# Substitutions in a minibinder against a bacterial ASCH domain-containing protein

The target was a bacterial ASCH domain-containing protein.

Target sequence: MKALSIKQPWATLIANGIKTLEVRSWKVNYRGPLVIVSSKQPNRIALEEHGLENAPNGVTIALVDLFNVREGRRQDKKAALVDPTGKYVWEMRMIQKLPAVPVKGRLGFYDLPVGVARKCGLTSGA

Starting binder sequence: FTPAEVLAMSPAELLRRLRRRVRRDAARGLEDEAEDFANRQAQLIQQVPRHKGVYEALQEAVDSL

Backbone model:
């Protein structure tokens, strides 16, 4: 099962359906199921701005469908919650919220540990 | 760094440059940009076996921000 670490509050905003575009300077060819893991260190200013001071860090948050990656446009700002011009937007569709299972986030696009996937009720061989 | 540049650099030179960039951006209050940069480089580094140590060291640098 593929995973991506995202800082809070962005991870929770994705899980709540408020944020549907993740913004990155890099892209991948992968499309399909993706586990969102909250990073150990949040964006503290954004936490307060979104009223999510209690959002959990360093845990599994949600399973999403990554169905497209494309160049970001200024009109994407509402769905991305930031202006993604000059970067890529990763288009995500919520599949399900996950129980908060502790996991050390990794840089880049990585494989979720099998034990963590099992605790989330995901039968992952990846 | 581009895929070609990552392949051409020694592990030590690559790590030195990666740490400098991460520290610089973090010191300027650009923690999200530093992490995004580190994630982008990690994607390239993961594909190069001789840079496995660089990946782990970069991970540690980001974890300490």
């Amino acid at each position: 099962m593929k995973a991506l670490s995202i800082k809070q509050p962005w991870a929770t905003l994705i899980a709540n359906g408020i944020k549907t575009l993740e913004v990155r300077s890099w892209k991948v060819n992968y499309r399909g199921p993706l586990v969102i893991v909250s990073s150990k260190q949040p964006n503290r200013i954004a936490l307060e701005e979104h009223g999510l001071e209690n959002a959990p860090n360093g845990v599994t948050i949600a399973l999403v469908d990554l169905f497209n990656v494309r160049e970001g446009r200024r009109q994407d700002k509402k769905a991305a919650l930031v202006d993604p011009t000059g970067k890529y937007v990763w288009e995500m569709r919520m599949i399900q919220k996950l129980p908060a299972v502790p996991v050390k986030g990794r840089l880049g696009f990585y494989d979720l540990p099998v034990g963590v996937a099992r605790k989330c009720g995901l039968t992952s061989g990846a | 760094f581009t895929p070609a540049e990552v392949l051409a650099m020694s592990p030590a030179e690559l790590l030195r440059r990666l740490r400098r960039r991460v520290r610089r951006d973090a010191a300027r209050g650009l923690e999200d940009e530093a992490e995004d940069f580190a994630n982008r480089q990690a994607q390239l580094i993961q594909q190069v076996p001789r840079h496995k140590g660089v990946y782990e060291a970069l991970q540690e640098a980001v974890d300490s921000l």

All structures and outcomes described here were computed, and none was measured in an experiment.

## Helix 3 and the surface around target W26

Round 1 made two substitutions in helix 3 of the binder, N to E at position 39 and Q to H at position 43. N39 had rested against target W26, L107 and G108 and hydrogen-bonded to the G108 backbone, while Q43 had touched W26 and bonded to the backbone of target F109. Predicted affinity was essentially unchanged, and the starting design remained the baseline. E39 formed a salt bridge with target R24, and H43 reached target V28 and the K27 backbone. These gains may have offset the loss of both original hydrogen bonds.

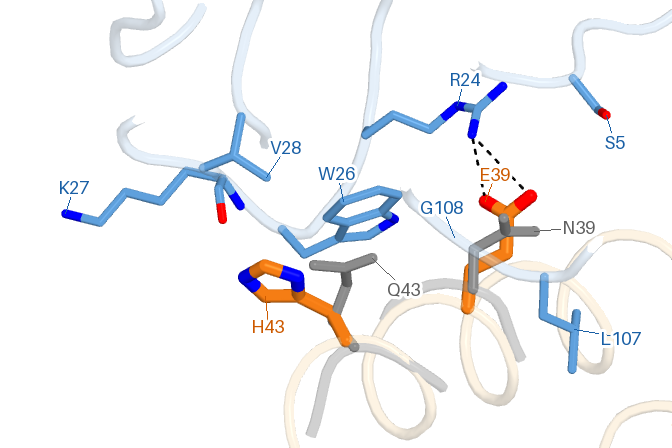
N to E at position 39 and Q to H at position 43 near target R24, W26, V28 and L107, with old side chains gray, new ones orange and target residues blue. Throughout, dashed lines are the polar contacts of just the one model drawn; some don't hold up in repeat predictions, and the text doesn't count them.

Round 2 changed R to G at position 40, where the arginine had lain against target S25 and W26 and hydrogen-bonded to S25. The substitution was expected to enhance affinity greatly, and it entered the baseline. G40 only grazed W26, but binder Q43 gained a contact with target V28. Removing a bulky, positive side chain probably let the helix settle against a surface that carries several positive residues of its own.

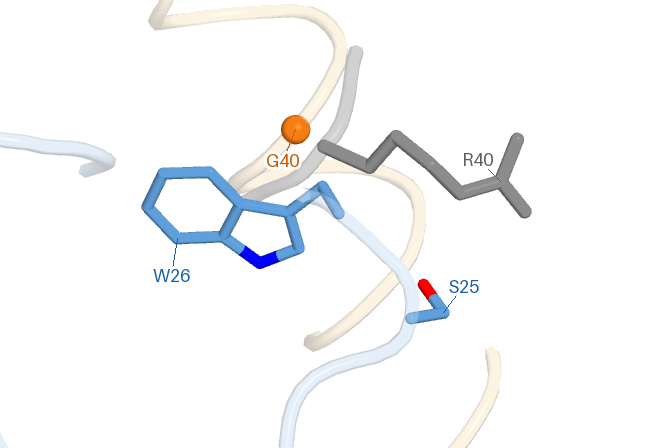
R to G at position 40, with target S25 and W26.

## Charged contacts and the target's L107 loop

In round 3, helix 4 received E to I at position 56, replacing a glutamate that had formed a salt bridge with target R106. The predicted effect was negative, so the baseline was retained. I56 found no lasting partner, and binder A38 lost touch with target L107. The likely cost was the charge pair, which a hydrocarbon side chain cannot supply.

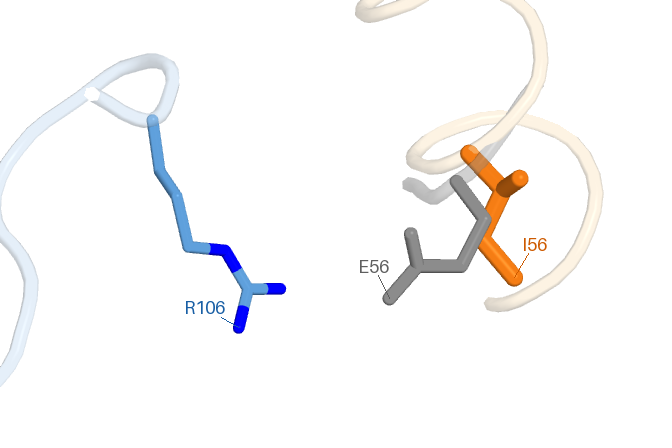
E to I at position 56, with target R106.

Round 4 combined E to Q at position 35 with G to A at position 40. E35 had made a salt bridge with target K7, and G40 had scarcely met target W26. The calculation strongly disfavored the pair, and it was dropped. Q35 kept only a hydrogen bond to K7, and A40 pressed against W26. Binder D63 gained a salt bridge with target K104, but binder D36 lost its packing with target R24 and S25 and a hydrogen bond to W26. The missing charge, crowding by the added methyl group, or both could have been responsible.

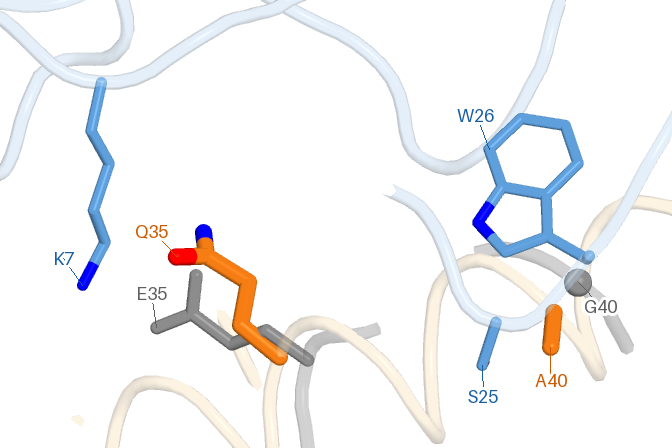
E to Q at position 35 and G to A at position 40, with target K7, S25 and W26.

Round 5 introduced D to Q at position 32 and N to H at position 39. D32 had paired with the charge of target K7, while N39 had sat against target W26 and L107 and bonded to the G108 backbone. Predicted affinity decreased, and neither substitution was kept. H39 reproduced the asparagine's contacts, whereas Q32 touched K7 and hydrogen-bonded to target N43 without forming a salt bridge. The lost charge was the more obvious explanation, although the substitutions were not tested separately.

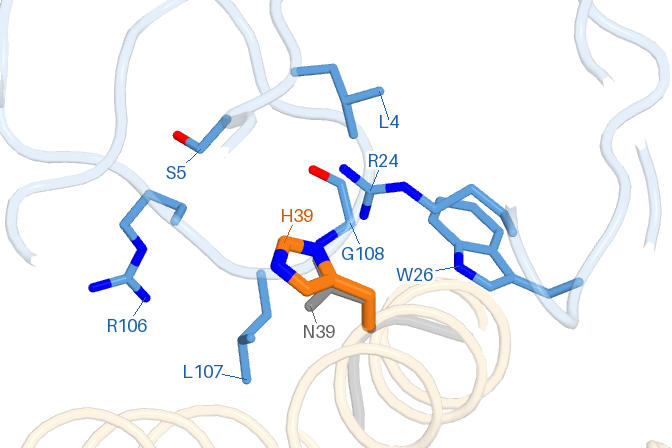
N to H at position 39, with target residues including W26, L107 and G108.

The substitutions of round 6 were E to K at position 35 and Y to A at position 55. E35 had been paired with target K7, and Y55, in helix 4, had covered target R106 and L107 and hydrogen-bonded to the L107 backbone. Together they were predicted to be very harmful and were discarded. The binder could no longer be placed reliably on the target, so no new contacts could be assigned. Plausibly, a lysine facing K7 was repelled, while alanine left the L107 loop less well covered.

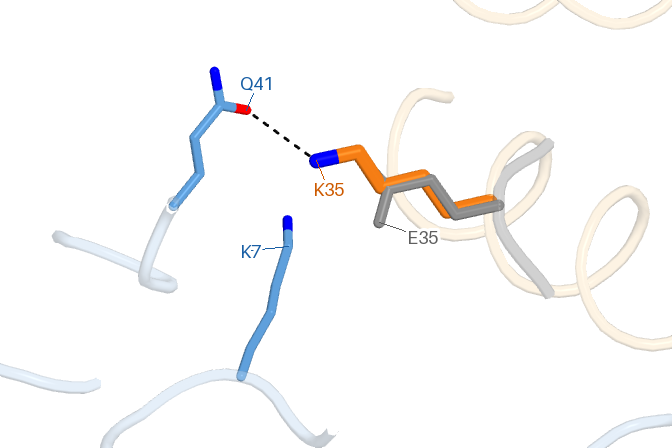
E to K at position 35, with target K7 and Q41.

Round 7 altered helix 3 with D to G at position 32 and Q to E at position 46. The aspartate had formed a salt bridge with target K7, and the glutamine had bonded to the backbone of target F109. This combination was expected to reduce affinity sharply, and the baseline stood. G32 made no persistent contact and E46 merely brushed F109, while binder A38 and Q43 lost target L107 and V28, respectively. Either site could have mattered: glycine cannot pair with a lysine, and glutamate lacks the hydrogen-bond donor of an amide.

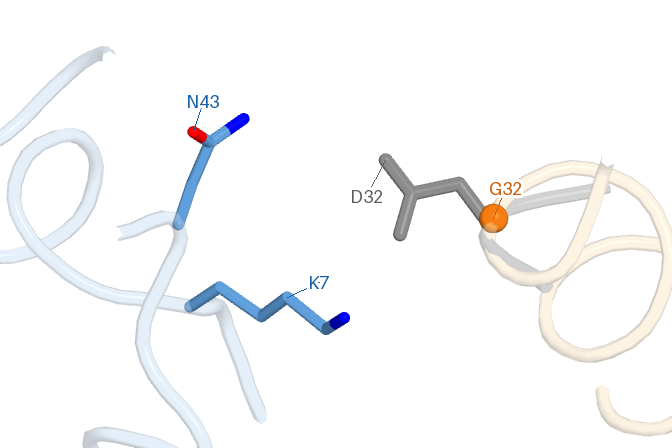
D to G at position 32, with target K7 and N43.

Round 8 paired N to G at position 39 with Y to F at position 55. Both original residues had touched target L107, with N39 also meeting W26 and bonding to the G108 backbone, and Y55 meeting R106 and bonding to the L107 backbone. The pair was disfavored by the calculation and set aside. G39 hardly reached the target, and F55, lacking the tyrosine hydroxyl, retained only R106. A new salt bridge between binder D36 and target K87 apparently did not make up for the lost packing and backbone hydrogen bonds.

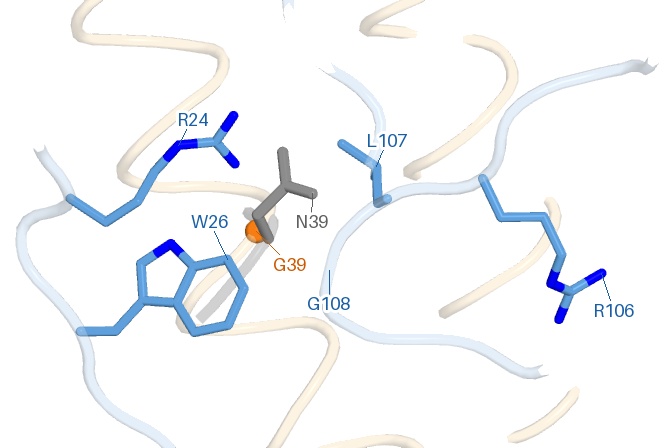
N to G at position 39, with target residues including W26, L107 and G108.

## Helix 3 and the outlying positions

Round 9 tested G to L at position 40, where glycine had been in only faint contact with target W26. Predicted affinity fell steeply, and glycine was retained. No dependable arrangement of the complex emerged. Taken with the arginine and alanine variants, this suggested that there was little room beside target S25 and W26. The original arginine may have been flexible enough to bend aside, as a branched leucine could not.

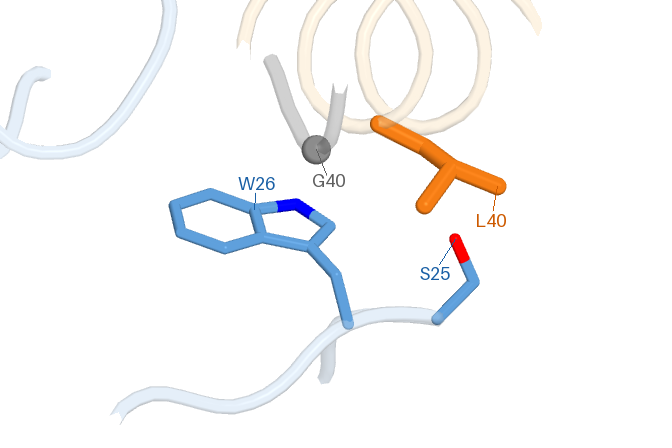
G to L at position 40, with target S25 and W26.

Round 10 changed P to D at position 3, in helix 1, and E to Q at position 31, in helix 3. Neither original residue had maintained contact with the target. The predicted effect was positive, and both substitutions joined the baseline. D3 and Q31 also stayed clear of the target, and the only difference at the interface was that binder Y55 no longer lay against target R106. The contacts did not explain the gain.

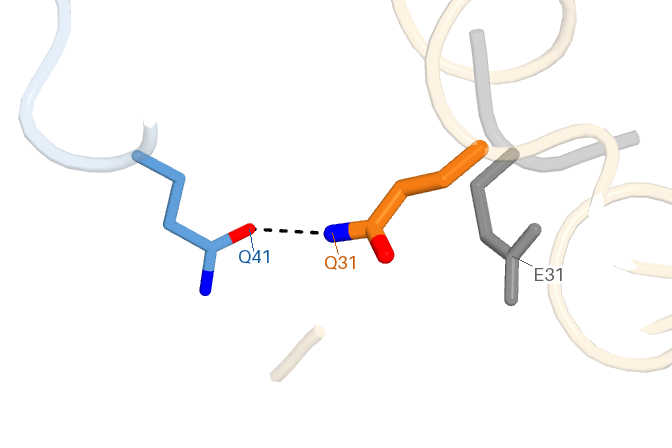
E to Q at position 31, with target Q41.

Round 11 brought N to P at position 39 together with L to V at position 65. N39 had contacted target W26, L107 and the G108 backbone, whereas L65, at the binder's C-terminus, had no regular partner. The calculation disfavored this design by a wide margin, and it was not carried forward. Its position on the target was too uncertain for contacts to be read. Proline was the likelier cause, since it lacks a backbone NH and tends to distort a helix, here at the center of the interface.

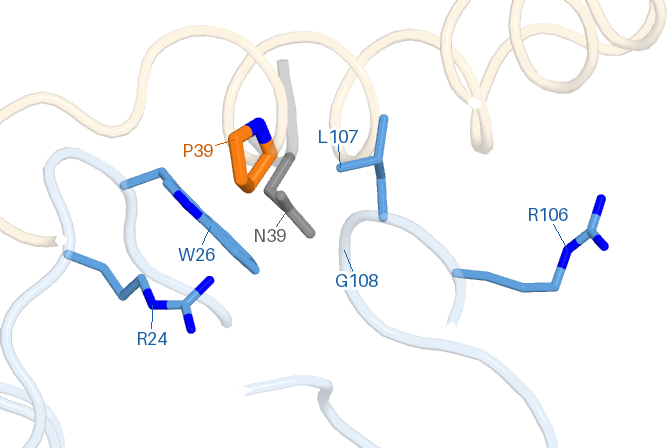
N to P at position 39, with target residues including W26, L107 and G108.

Round 12 shortened a side chain through Q to N at position 43. The glutamine had spanned target W26, V28 and F109 and hydrogen-bonded to the F109 backbone. The substitution was predicted to be harmful, so Q43 stayed. Binder N43 touched only W26. Because the amide group was preserved, the loss pointed to reach, with asparagine apparently one methylene too short.

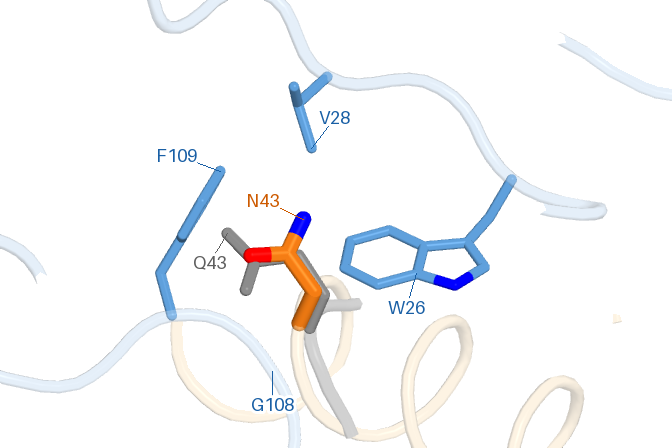
Q to N at position 43, with target W26, V28, G108 and F109.

Round 13 reversed a charge in helix 2 with R to E at position 19, a site that had made no sustained contact with the target. This was predicted to be harmless but of no clear benefit, and the baseline kept its arginine. E19 likewise had no partner, consistent with a position too distant to sense the target's charges strongly.

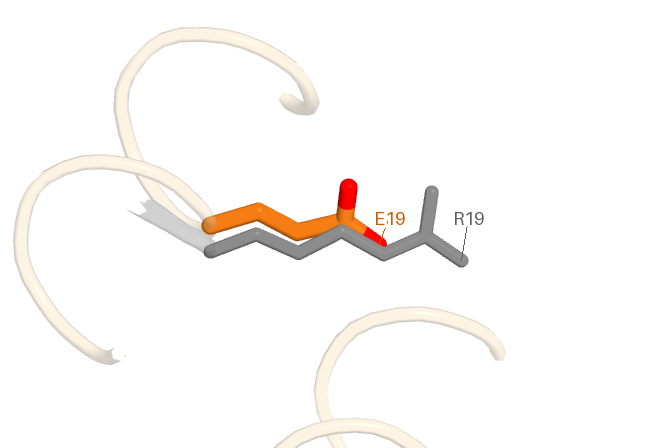
R to E at position 19, with no target residue near enough to be drawn.

Round 14 involved two loop residues of the binder, with F to L at position 1 and H to N at position 51. Neither had engaged the target consistently. Predicted affinity increased, and the design became the baseline. L1 and N51 also remained outside the interface, so the contacts offered no explanation. An effect on the binder's own fold was possible but not demonstrated.

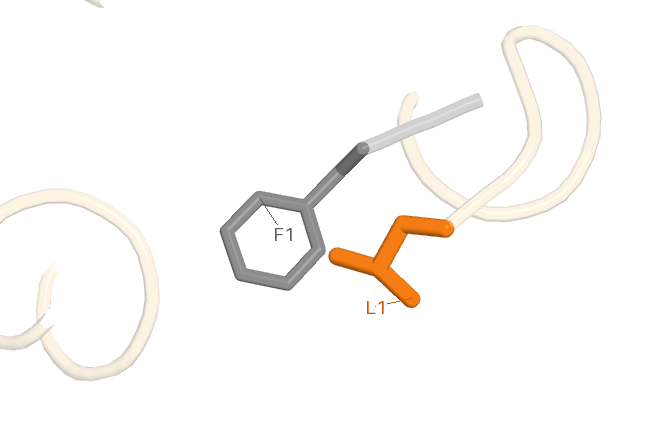
F to L at position 1, with no target residue within drawing range.

## The helix 3 face from target K7 to L107

Round 15 made N to Q at position 39 and A to L at position 42. Both original residues had lain against target L107, and N39 had also touched W26 and bonded to the G108 backbone. The predicted effect was strongly negative, and the pair was rejected. Q39 hydrogen-bonded to target R24 in place of G108, and L42 still met L107. However, binder Q43 lost its packing against target F109, Q46 lost its bond to that residue's backbone, and Y55 shifted its packing from L107 to R106. The added bulk may have wedged the binder away from this loop.

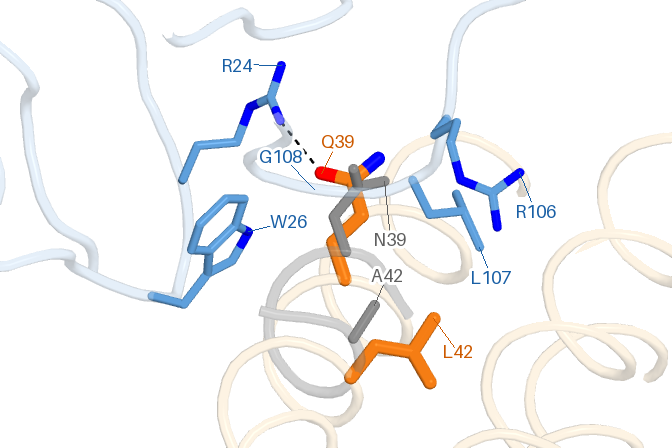
N to Q at position 39 and A to L at position 42, with target residues including R24, W26, L107 and G108.

Round 16 combined D to N at position 36 with A to I at position 42. D36 had nestled against target R24 and S25 within a hydrogen-bond network involving S25 and W26, and A42 had touched target L107. The substitutions were expected to reduce affinity substantially and were not adopted. The calculation yielded no trustworthy binding geometry. Neutralizing the aspartate may have weakened its network, and isoleucine may have crowded L107, but their contributions could not be separated.

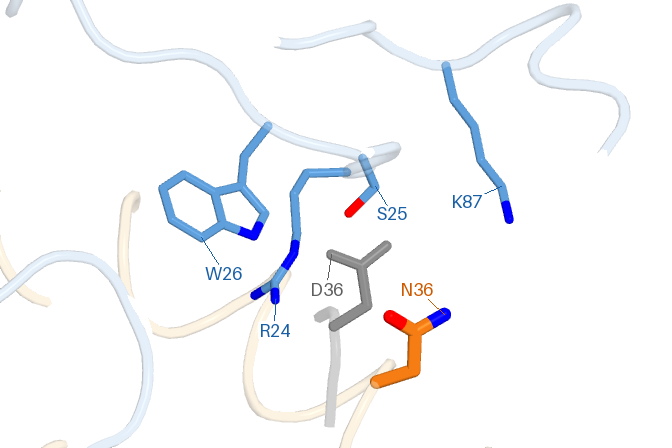
D to N at position 36, with target R24, S25, W26 and K87.

Round 17 exchanged neighboring acids, with E to D at position 35 and D to E at position 36. E35 had formed a salt bridge with target K7, and D36 had engaged target R24, S25 and W26. Predicted affinity decreased markedly, leaving the baseline unchanged. D35 preserved the salt bridge, but E36 held only S25. Binder D32 also lost a hydrogen bond to target N43, and binder Q43 lost target F109. Since charge was conserved, side-chain length probably mattered, most visibly at position 36.

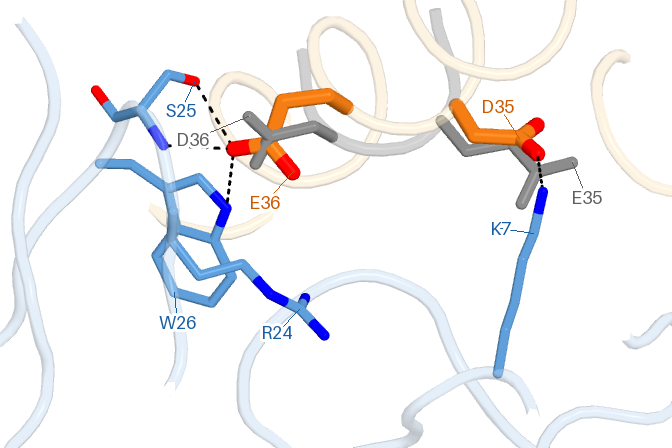
D to E at position 36 and E to D at position 35, with target K7, R24, S25 and W26.

## The resulting design and its interface

The best design was the baseline established in round 14. It carried F to L at position 1, P to D at position 3, E to Q at position 31, R to G at position 40 and H to N at position 51. Its interface was modelled with confidence, and its predicted affinity was far above that of the starting design.

Final binder sequence: LTDAEVLAMSPAELLRRLRRRVRRDAARGLQDEAEDFANGQAQLIQQVPRNKGVYEALQEAVDSL

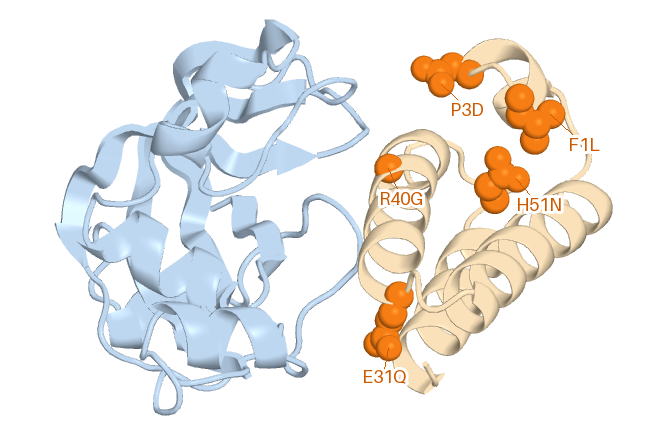
The whole final complex, with the target pale blue, the binder pale orange and the side chains that differ from the start as orange spheres.

The predictions favored a binder that met the target's positive residues with acids: D32 and E35 against target K7, and E56 against target R106. They also favored aspartate at position 36, which fitted against target R24, S25 and W26, and glycine at position 40, where space appeared scarce. Binder N39, Q43, Q46 and Y55 supplied hydrogen bonds to the backbone of the target loop from L107 to F109, with position 43 apparently needing more reach than asparagine offered. Target L107 was enclosed by the small A38 and A42 together with N39, Y55, L58, Q59 and V62, although positions 38, 58, 59 and 62 were never varied.

The calculations argued against removing or reversing the interface acids, altering the length of the D36 side chain, enlarging position 40 or 42, placing proline within helix 3, and giving up the Y55 hydroxyl. Only the preferences at positions 40, 43 and 56 rested on single substitutions, and the others were inferred from pairs. Overall, the predictions favored acids opposite K7 and R106, polar side chains that reach the target's loop backbone, and small residues where helix 3 passes closest to W26 and L107.